# Designing a minibinder for the glycine cleavage system H protein

Our target is the glycine cleavage system H protein from Spirochaetota.

Target sequence: MGSLHFSRDHAWVRIEGSRAVVGISEFARSELGEVSYVELPPAGRRVARGEVVCSIDSLKSASDIYAPLSGTVAEANSRLAGEAGCALVNDDPQGEGWLFALDLEDPSELGELLDPEGYRRYLEEG

Starting binder sequence: MPRIERREEGNYVIYTLVGEDYRIVLRQNLRTGETEIVAAYFGGVEIRDSAELHRALYEYHILIREVRRLMQEYLAAYRRR

In silico complex, binder last:
Amino acid sequence: MGSLHFSRDHAWVRIEGSRAVVGISEFARSELGEVSYVELPPAGRRVARGEVVCSIDSLKSASDIYAPLSGTVAEANSRLAGEAGCALVNDDPQGEGWLFALDLEDPSELGELLDPEGYRRYLEEG
Amino acid sequence: MPRIERREEGNYVIYTLVGEDYRIVLRQNLRTGETEIVAAYFGGVEIRDSAELHRALYEYHILIREVRRLMQEYLAAYRRR
């Protein structure tokens, strides 16, 4: 199991070969509060880094989720469908609550992401 | 199409999404722009159970997103005055 990388927009990334699994960080989940709906991207969609890929509704707000890396959506987490699926995001955002996977277009973009220590420092600044 | 009622209360604006047998109340802080869902009702009875509340929010998420869009438009207009 590889360590997570993080975007400054609070997405985490786990690299699995040429594929990246993406979700929201524990910090993002905490800031959103309790998630009530997740709109997931369709498989086959190409996204550029920084592009809105999907959105999350919570009791407090709705948040856009930005692509941490450029690629094509390989799959979305089908377990998040339906009213009960949001529990995975609420209870395990950095594990079973993953959102979607990308087939990476440009692996060099990983250099723009923060490792766990860098992300921790980033959170302390703001 | 459900009706949206708006009412100002001090530094807040209250939006109520009114459907045939449901009501969802959102509040916007005019100073910070922050919004939140403060109550939901079904059959005139406030939903107090967390699971029932999540089911209602899930069911009406498209309409809630529309209300949040209107809240942002209102806030932008308010700040231009």
């Amino acid at each position: 199991m590889g360590s997570l990388h993080f975007s400054r927009d609070h997405a985490w990334v786990r690299i699995e070969g040429s594929r990246a699994v993406v979700g929201i960080s524990e910090f993002a989940r905490s800031e959103l509060g309790e998630v009530s709906y997740v709109e997931l991207p369709p498989a086959g969609r190409r996204v550029a880094r920084g592009e809105v890929v999907c959105s999350i509704d919570s009791l407090k707000s709705a948040s856009d989720i930005y692509a941490p890396l450029s690629g094509t959506v390989a799959e979305a987490n089908s377990r998040l469908a339906g009213e009960a699926g949001c529990a995975l995001v609420n209870d395990d955002p950095q594990g079973e609550g993953w959102l979607f996977a990308l087939d990476l277009e440009d692996p060099s973009e990983l250099g723009e992401l923060l490792d766990p220590e860098g992300y921790r420092r980033y959170l302390e600044e703001g | 199409m459900p009706r949206i009622e708006r009412r100002e209360e001090g530094n807040y604006v209250i939006y109520t999404l009114v459907g045939e047998d449901y009501r969802i109340v959102l509040r916007q802080n005019l100073r910070t722009g922050e919004t939140e869902i403060v109550a939901a009702y079904f059959g005139g009875v406030e939903i107090r159970d967390s699971a029932e509340l999540h089911r209602a929010l899930y069911e009406y998420h498209i309409l809630i997103r529309e209300v949040r869009r209107l809240m942002q438009e209102y806030l932008a207009a308010y700040r231009r005055r």

Every structure and every change in binding we discuss is predicted by computer, not measured.

## Step 1: R55Y and R65K

We begin on the binder's helix, with R55Y and R65K. Neither arginine has a partner we can name, because the starting design has no reliable placement on the target. The result is a predicted loss. The variant cannot be placed either, so contacts offer no explanation, and we keep the starting design.

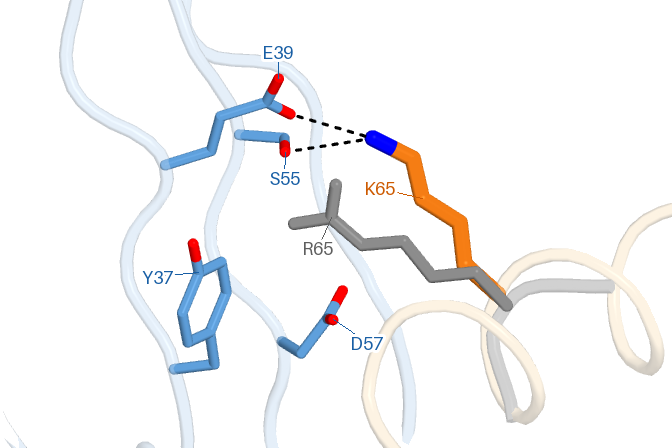
R65K near target Y37, E39, S55 and D57, with the old side chain in gray, the new one in orange and target residues in blue. These views use one predicted model apiece and draw its polar contacts as dashes; some don't hold up in repeat predictions, and the text doesn't count them.

## Step 2: R65V

Next, R65V trades one of those unplaced arginines for a small, branched hydrophobic residue. Again we get a predicted loss. The binding position stays uncertain, as does the reason, and the substitution is dropped.

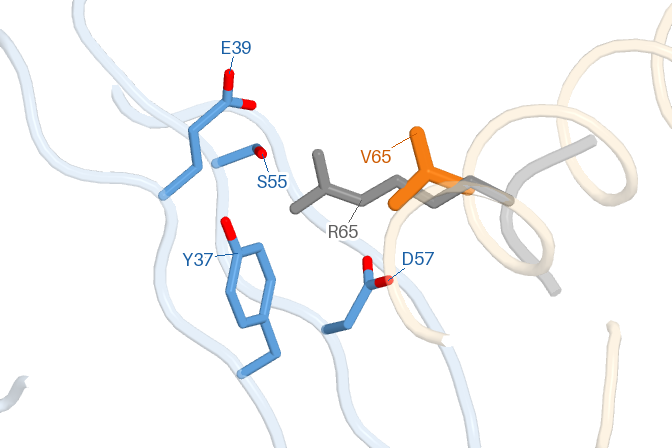
R65V beside target Y37, E39, S55 and D57.

## Step 3: G19V and F42W

Now we move to the binder's sheet, with G19V in the second strand and F42W in the fourth. Neither old residue has a contact we can trust. Together they bring a large predicted gain, and this becomes the best design so far.

The binder now has a defined position, yet neither V19 nor W42 consistently touches the target. Valine suits a strand much better than glycine does, so it may steady the fold, but this step cannot separate the two substitutions.

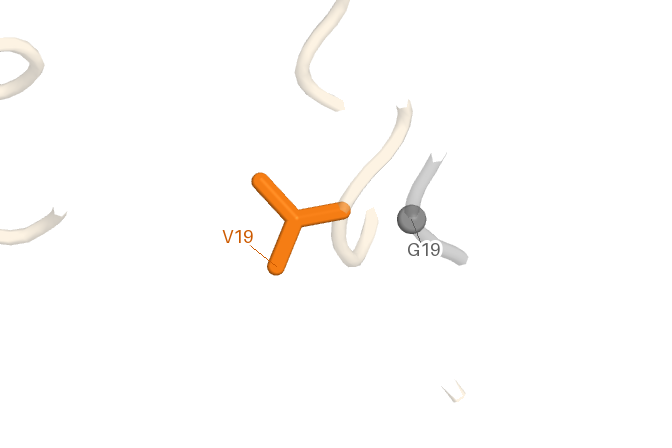
G19V, with no target residue near enough to show.

## Step 4: H54K and R68W

Back on the helix, we try H54K and R68W. Binder H54 rests against target E34 and hydrogen bonds to it. Binder R68 leans on target S61 and hydrogen bonds to the backbone of S58, L59 and S61.

The pair gives a predicted loss and is set aside. K54 forms a salt bridge with target E34, while W68 lies against target K60, S61 and A62 without the backbone bonds. Losing those bonds may be the cost, though K54 could contribute.

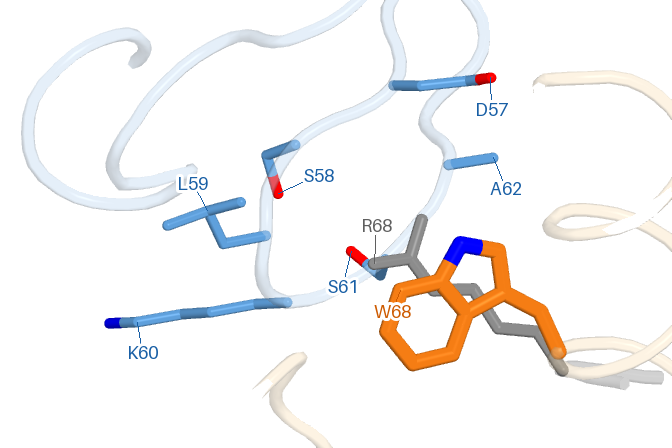
R68W alongside target residues D57 through A62.

## Step 5: R68A

R68A, on its own, shortens the arginine that reaches the target backbone around L59 to a methyl group. The predicted loss is large, and the binder no longer docks convincingly. Alanine has neither the reach nor the hydrogen bond donors, which suggests that those contacts help anchor the helix. We keep R68.

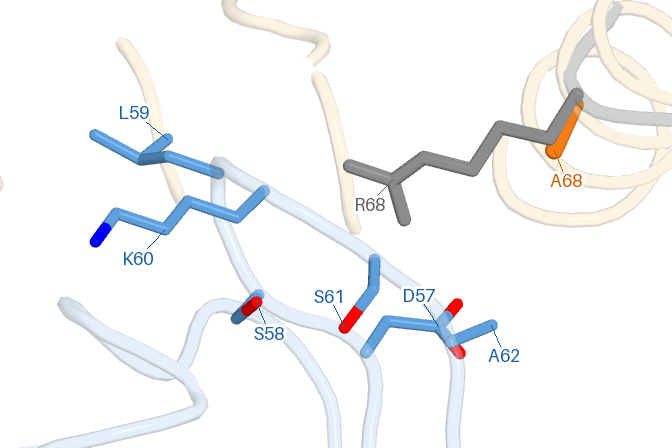
R68A laid onto the earlier design's pose, with target D57 through A62.

## Step 6: E36F and Y58I

Here we combine E36F in the fourth strand with Y58I in the helix. Binder E36 only grazes target L59 and K60, whereas binder Y58 nestles against target Y37, G82 and E83.

We see a large predicted loss and keep neither. The variant has no dependable placement. Isoleucine may fail to cover the surface the tyrosine ring does, but the bulky F36 is also a suspect.

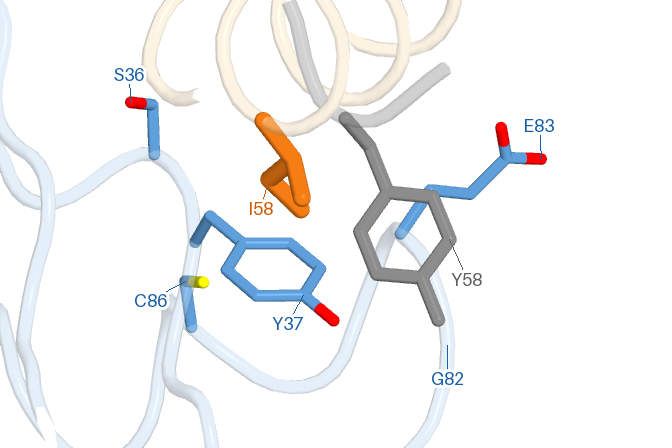
Y58I laid onto the earlier design's pose, near target S36, Y37, G82 and E83.

## Step 7: T35W and H61N

T35W and H61N both change hydrogen bonding residues. Binder T35, in the fourth strand, bonds to the backbone of target K60. Binder H61, on the helix, both bonds to target Y37 and presses against it.

A large predicted loss follows, and both are discarded. With the docking now uncertain, we can only infer that tryptophan crowds the target loop, or that asparagine is a poor stand-in for the histidine ring.

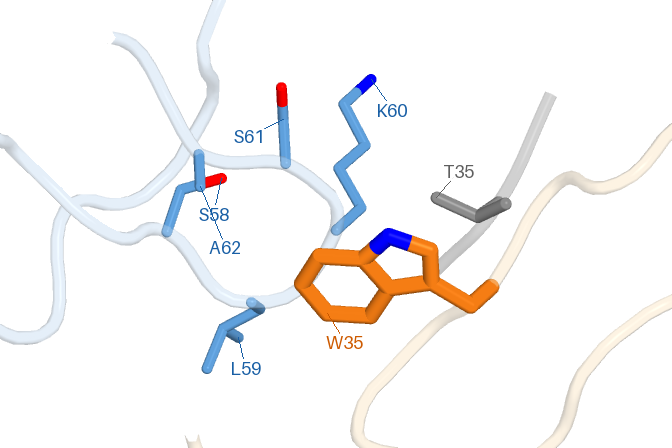
T35W next to target residues S58 through A62.

## Step 8: M1P and W42F

M1P alters the binder's first residue, and W42F restores the original phenylalanine in the fourth strand. Neither M1 nor W42 has a lasting contact with the target.

Predicted binding is essentially unchanged, and the new residues make no regular contact either. So tryptophan seems unnecessary here, which points toward G19V as the likelier source of the gain in step 3. The best design so far retains M1 and W42.

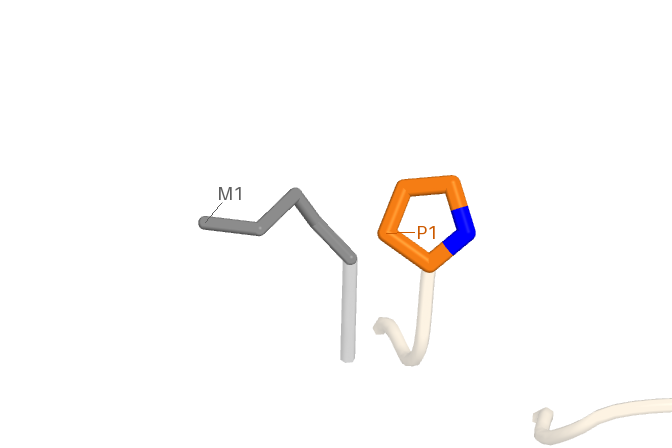
M1P, with no target residue close enough to appear.

## Step 9: I37M and R68H

Now consider I37M with R68H. Binder I37, in the fourth strand, meets target L59 through both packing and a hydrogen bond between their backbones. Binder R68 holds the backbone of that same stretch of target.

This comes out as a large predicted loss, with no clear docking position, so we leave it behind. Histidine may be too short to replace arginine, and methionine may support the strand less well than isoleucine.

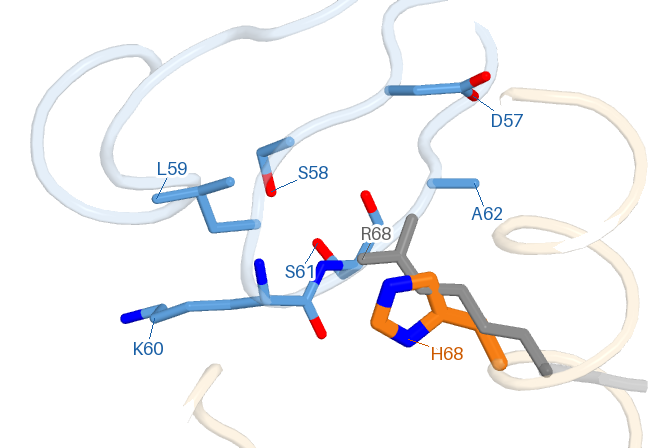
R68H facing target residues D57 through A62.

## Step 10: S50N and R55K

S50N and R55K are both conservative changes on the helix. Binder S50 has no consistent partner, and binder R55 lies against target E83.

This time we have a predicted gain, and both substitutions join the best design so far. N50 just brushes target E34, while K55 keeps the contact with E83. Asparagine's extra reach may help, but such small differences do not tell us which substitution matters.

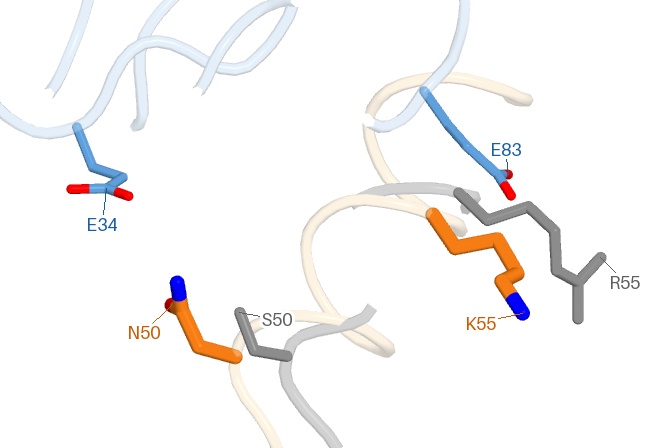
R55K and S50N with target E34 and E83.

## Step 11: H54L

What happens with H54L? In the best design so far, binder H54 hydrogen bonds to target E34 and sits against E34 and S36.

The prediction holds about level. Leucine touches the same residues without the hydrogen bond, so filling this space may matter more than making that bond. We stay with H54.

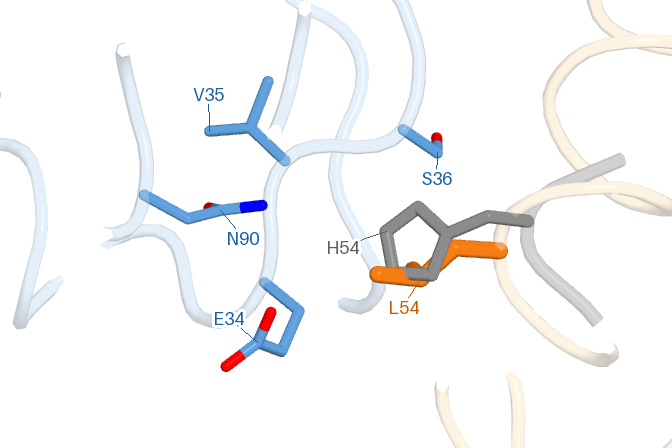
H54L near target E34, V35, S36 and N90.

## Step 12: H61F

H61F exchanges one ring for another where binder H61 touches target Y37 and hydrogen bonds to it. The exchange produces a predicted loss. Phenylalanine still meets Y37, but its side chain cannot make that bond. Here the polar contact does appear to count, and H61 stays.

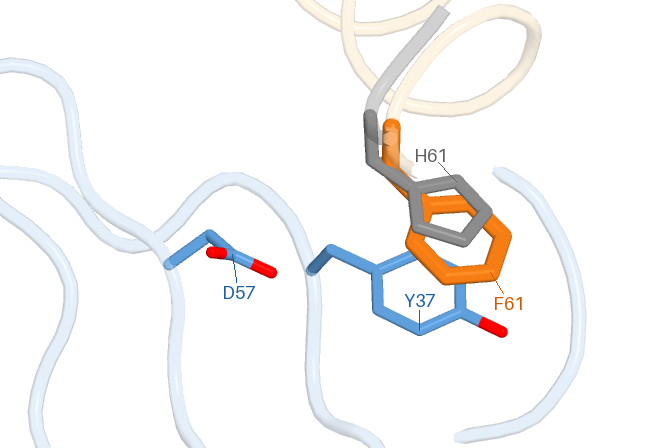
H61F with target Y37 and D57.

## Step 13: R68Y

With R68Y we return to the binder arginine that bonds to the backbone of target S58, L59 and S61. Tyrosine delivers a predicted gain, and we carry it forward.

Y68 keeps those backbone bonds, adds target K60 as a partner, and lies along K60, S61 and A62. Elsewhere, binder L57 picks up contact with target L59, while binder R65 loses its packing against target D57. Tyrosine probably suits this site because it pairs a broad ring with a hydroxyl that can reach the exposed backbone.

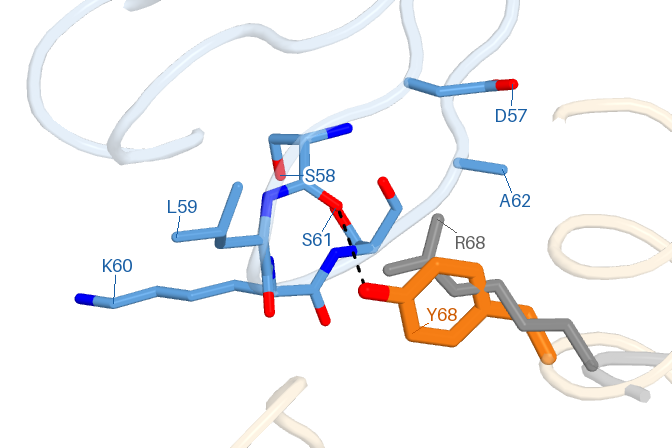
R68Y beside target residues D57 through A62.

## Step 14: K55R and Y68M

K55R restores the arginine where binder K55 meets target E83, and Y68M replaces the tyrosine lying along target S58 through A62. The outcome is a large predicted loss, so neither stays.

R55 still touches E83. M68 reaches target K60 and S61 but loses A62 and the backbone bonds, and binder L57 parts from target L59. That makes methionine the likelier cause, although it is not tested alone.

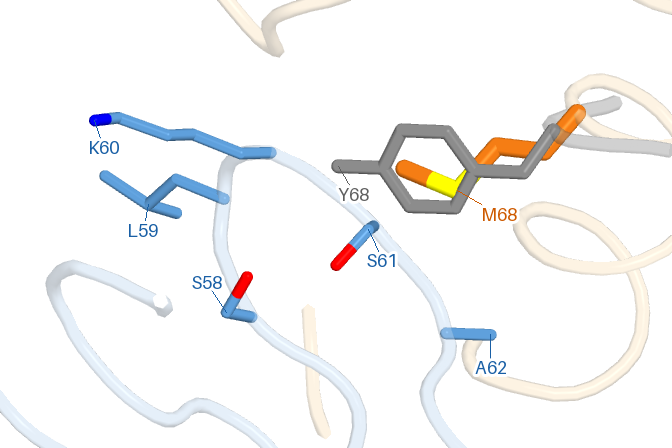
Y68M alongside target residues S58 through A62.

## Step 15: I37L and H54Y

Next come I37L, where the binder's strand pairs with target L59, and H54Y, where its helix meets target E34 and S36. They bring a large predicted loss and are dropped.

We can no longer place the binder with confidence. Leucine branches farther from the backbone than isoleucine and may disturb the strand pairing, or tyrosine may be too large for position 54.

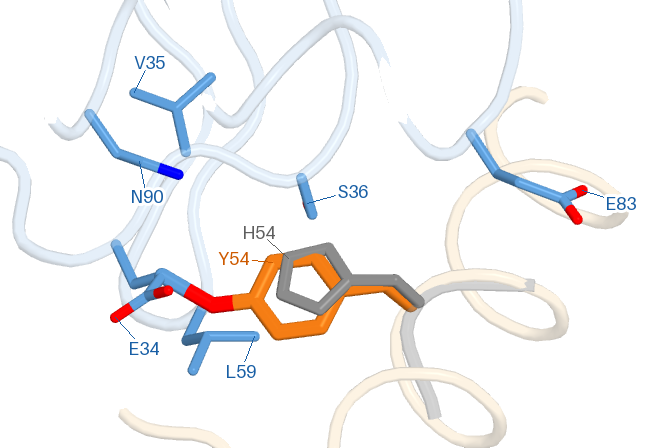
H54Y among target E34, V35, S36, L59, E83 and N90.

## Step 16: L57M

L57M swaps one hydrophobic side chain for another on the helix, where binder L57 fits against target S36 and L59. We get a large predicted loss and keep the leucine. Methionine touches the same residues, so the contacts do not explain it. Perhaps leucine's branched shape fits better than a flexible, straight chain.

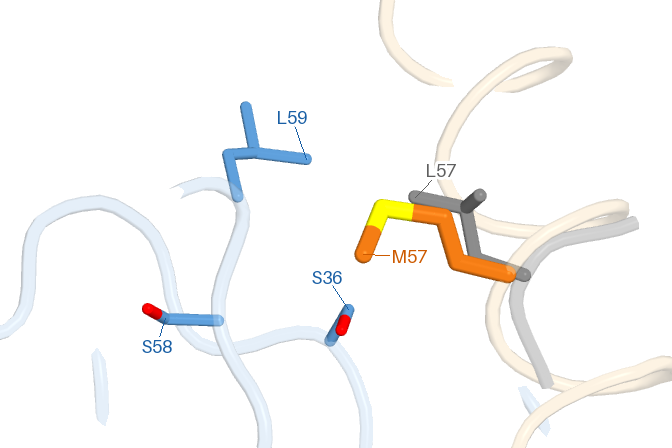
L57M near target S36, S58 and L59.

## Step 17: L57G

L57G removes that same side chain from between target S36 and L59. Here too the predicted loss is large, and the binder's position becomes uncertain. Glycine probably leaves a gap and loosens the helix as well, so L57 remains.

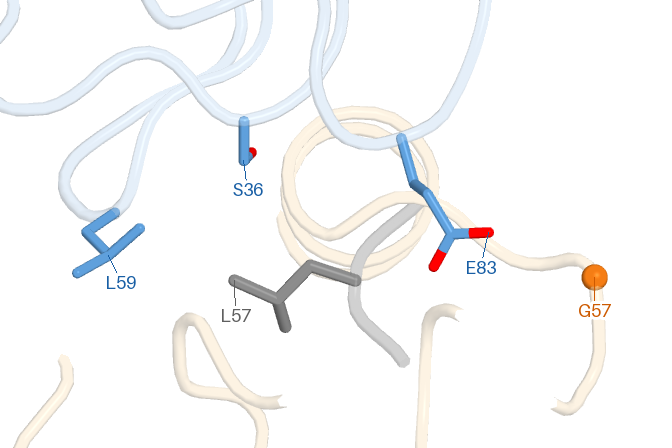
L57G laid onto the earlier design's pose, with target S36, L59 and E83.

## Step 18: H54E and Y68L

H54E changes the binder histidine beside target E34 and S36, while Y68L changes the tyrosine bonded to the target backbone from S58 to S61. The combination is a large predicted loss and is not kept.

No trustworthy docking emerges. Glutamate could repel target E34, and leucine's side chain cannot hydrogen bond, so either or both may be responsible.

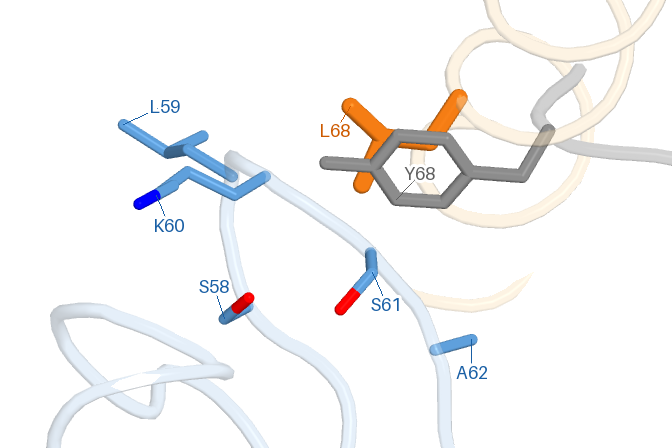
Y68L next to target residues S58 through A62.

## The resulting design

The best design overall comes from step 13. It carries G19V, F42W, S50N, R55K and R68Y, and it shows a large predicted gain over the start, with a confidently modelled interface.

Final sequence: MPRIERREEGNYVIYTLVVEDYRIVLRQNLRTGETEIVAAYWGGVEIRDNAELHKALYEYHILIREVYRLMQEYLAAYRRR

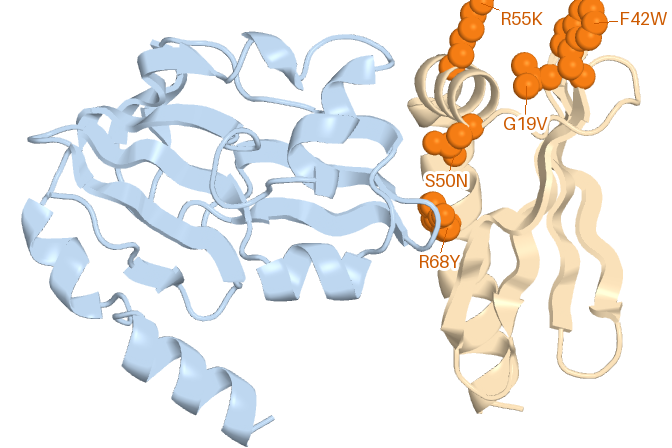
The whole final complex, with the target in pale blue, the binder in pale orange and side chains that differ from the start as orange spheres.

## What this target wants from a binder

The predictions favor a binder that grips the target's backbone from S58 to S61 with both a strand and a helix. On the binder's strand, the beta-branched T35 and I37 bond to target K60 and L59. On its helix, position 68 does best with a side chain that can bond to that backbone: arginine serves, and tyrosine is better.

Along the rest of the helix, the predictions favor leucine at 57 against target S36 and L59, and a hydrogen bonding histidine at 61 against target Y37. The ring of binder Y58 covers target Y37, G82 and E83. Polar and basic residues meet the target's acids: binder N50 and H54 bond to E34, K55 touches E83, and R65 forms salt bridges with D57 and D64. Position 54 also accepts leucine. Away from the interface, binder V19 seems worth keeping, possibly to support the sheet.

The predictions argue against cutting back positions 57 or 68, against methionine at 57, and against phenylalanine at 61. Replacements at 35, 36, 37 and 58, and charged or bulky residues at 54, also appear in predicted losses, but only alongside other substitutions, so those warnings are less certain.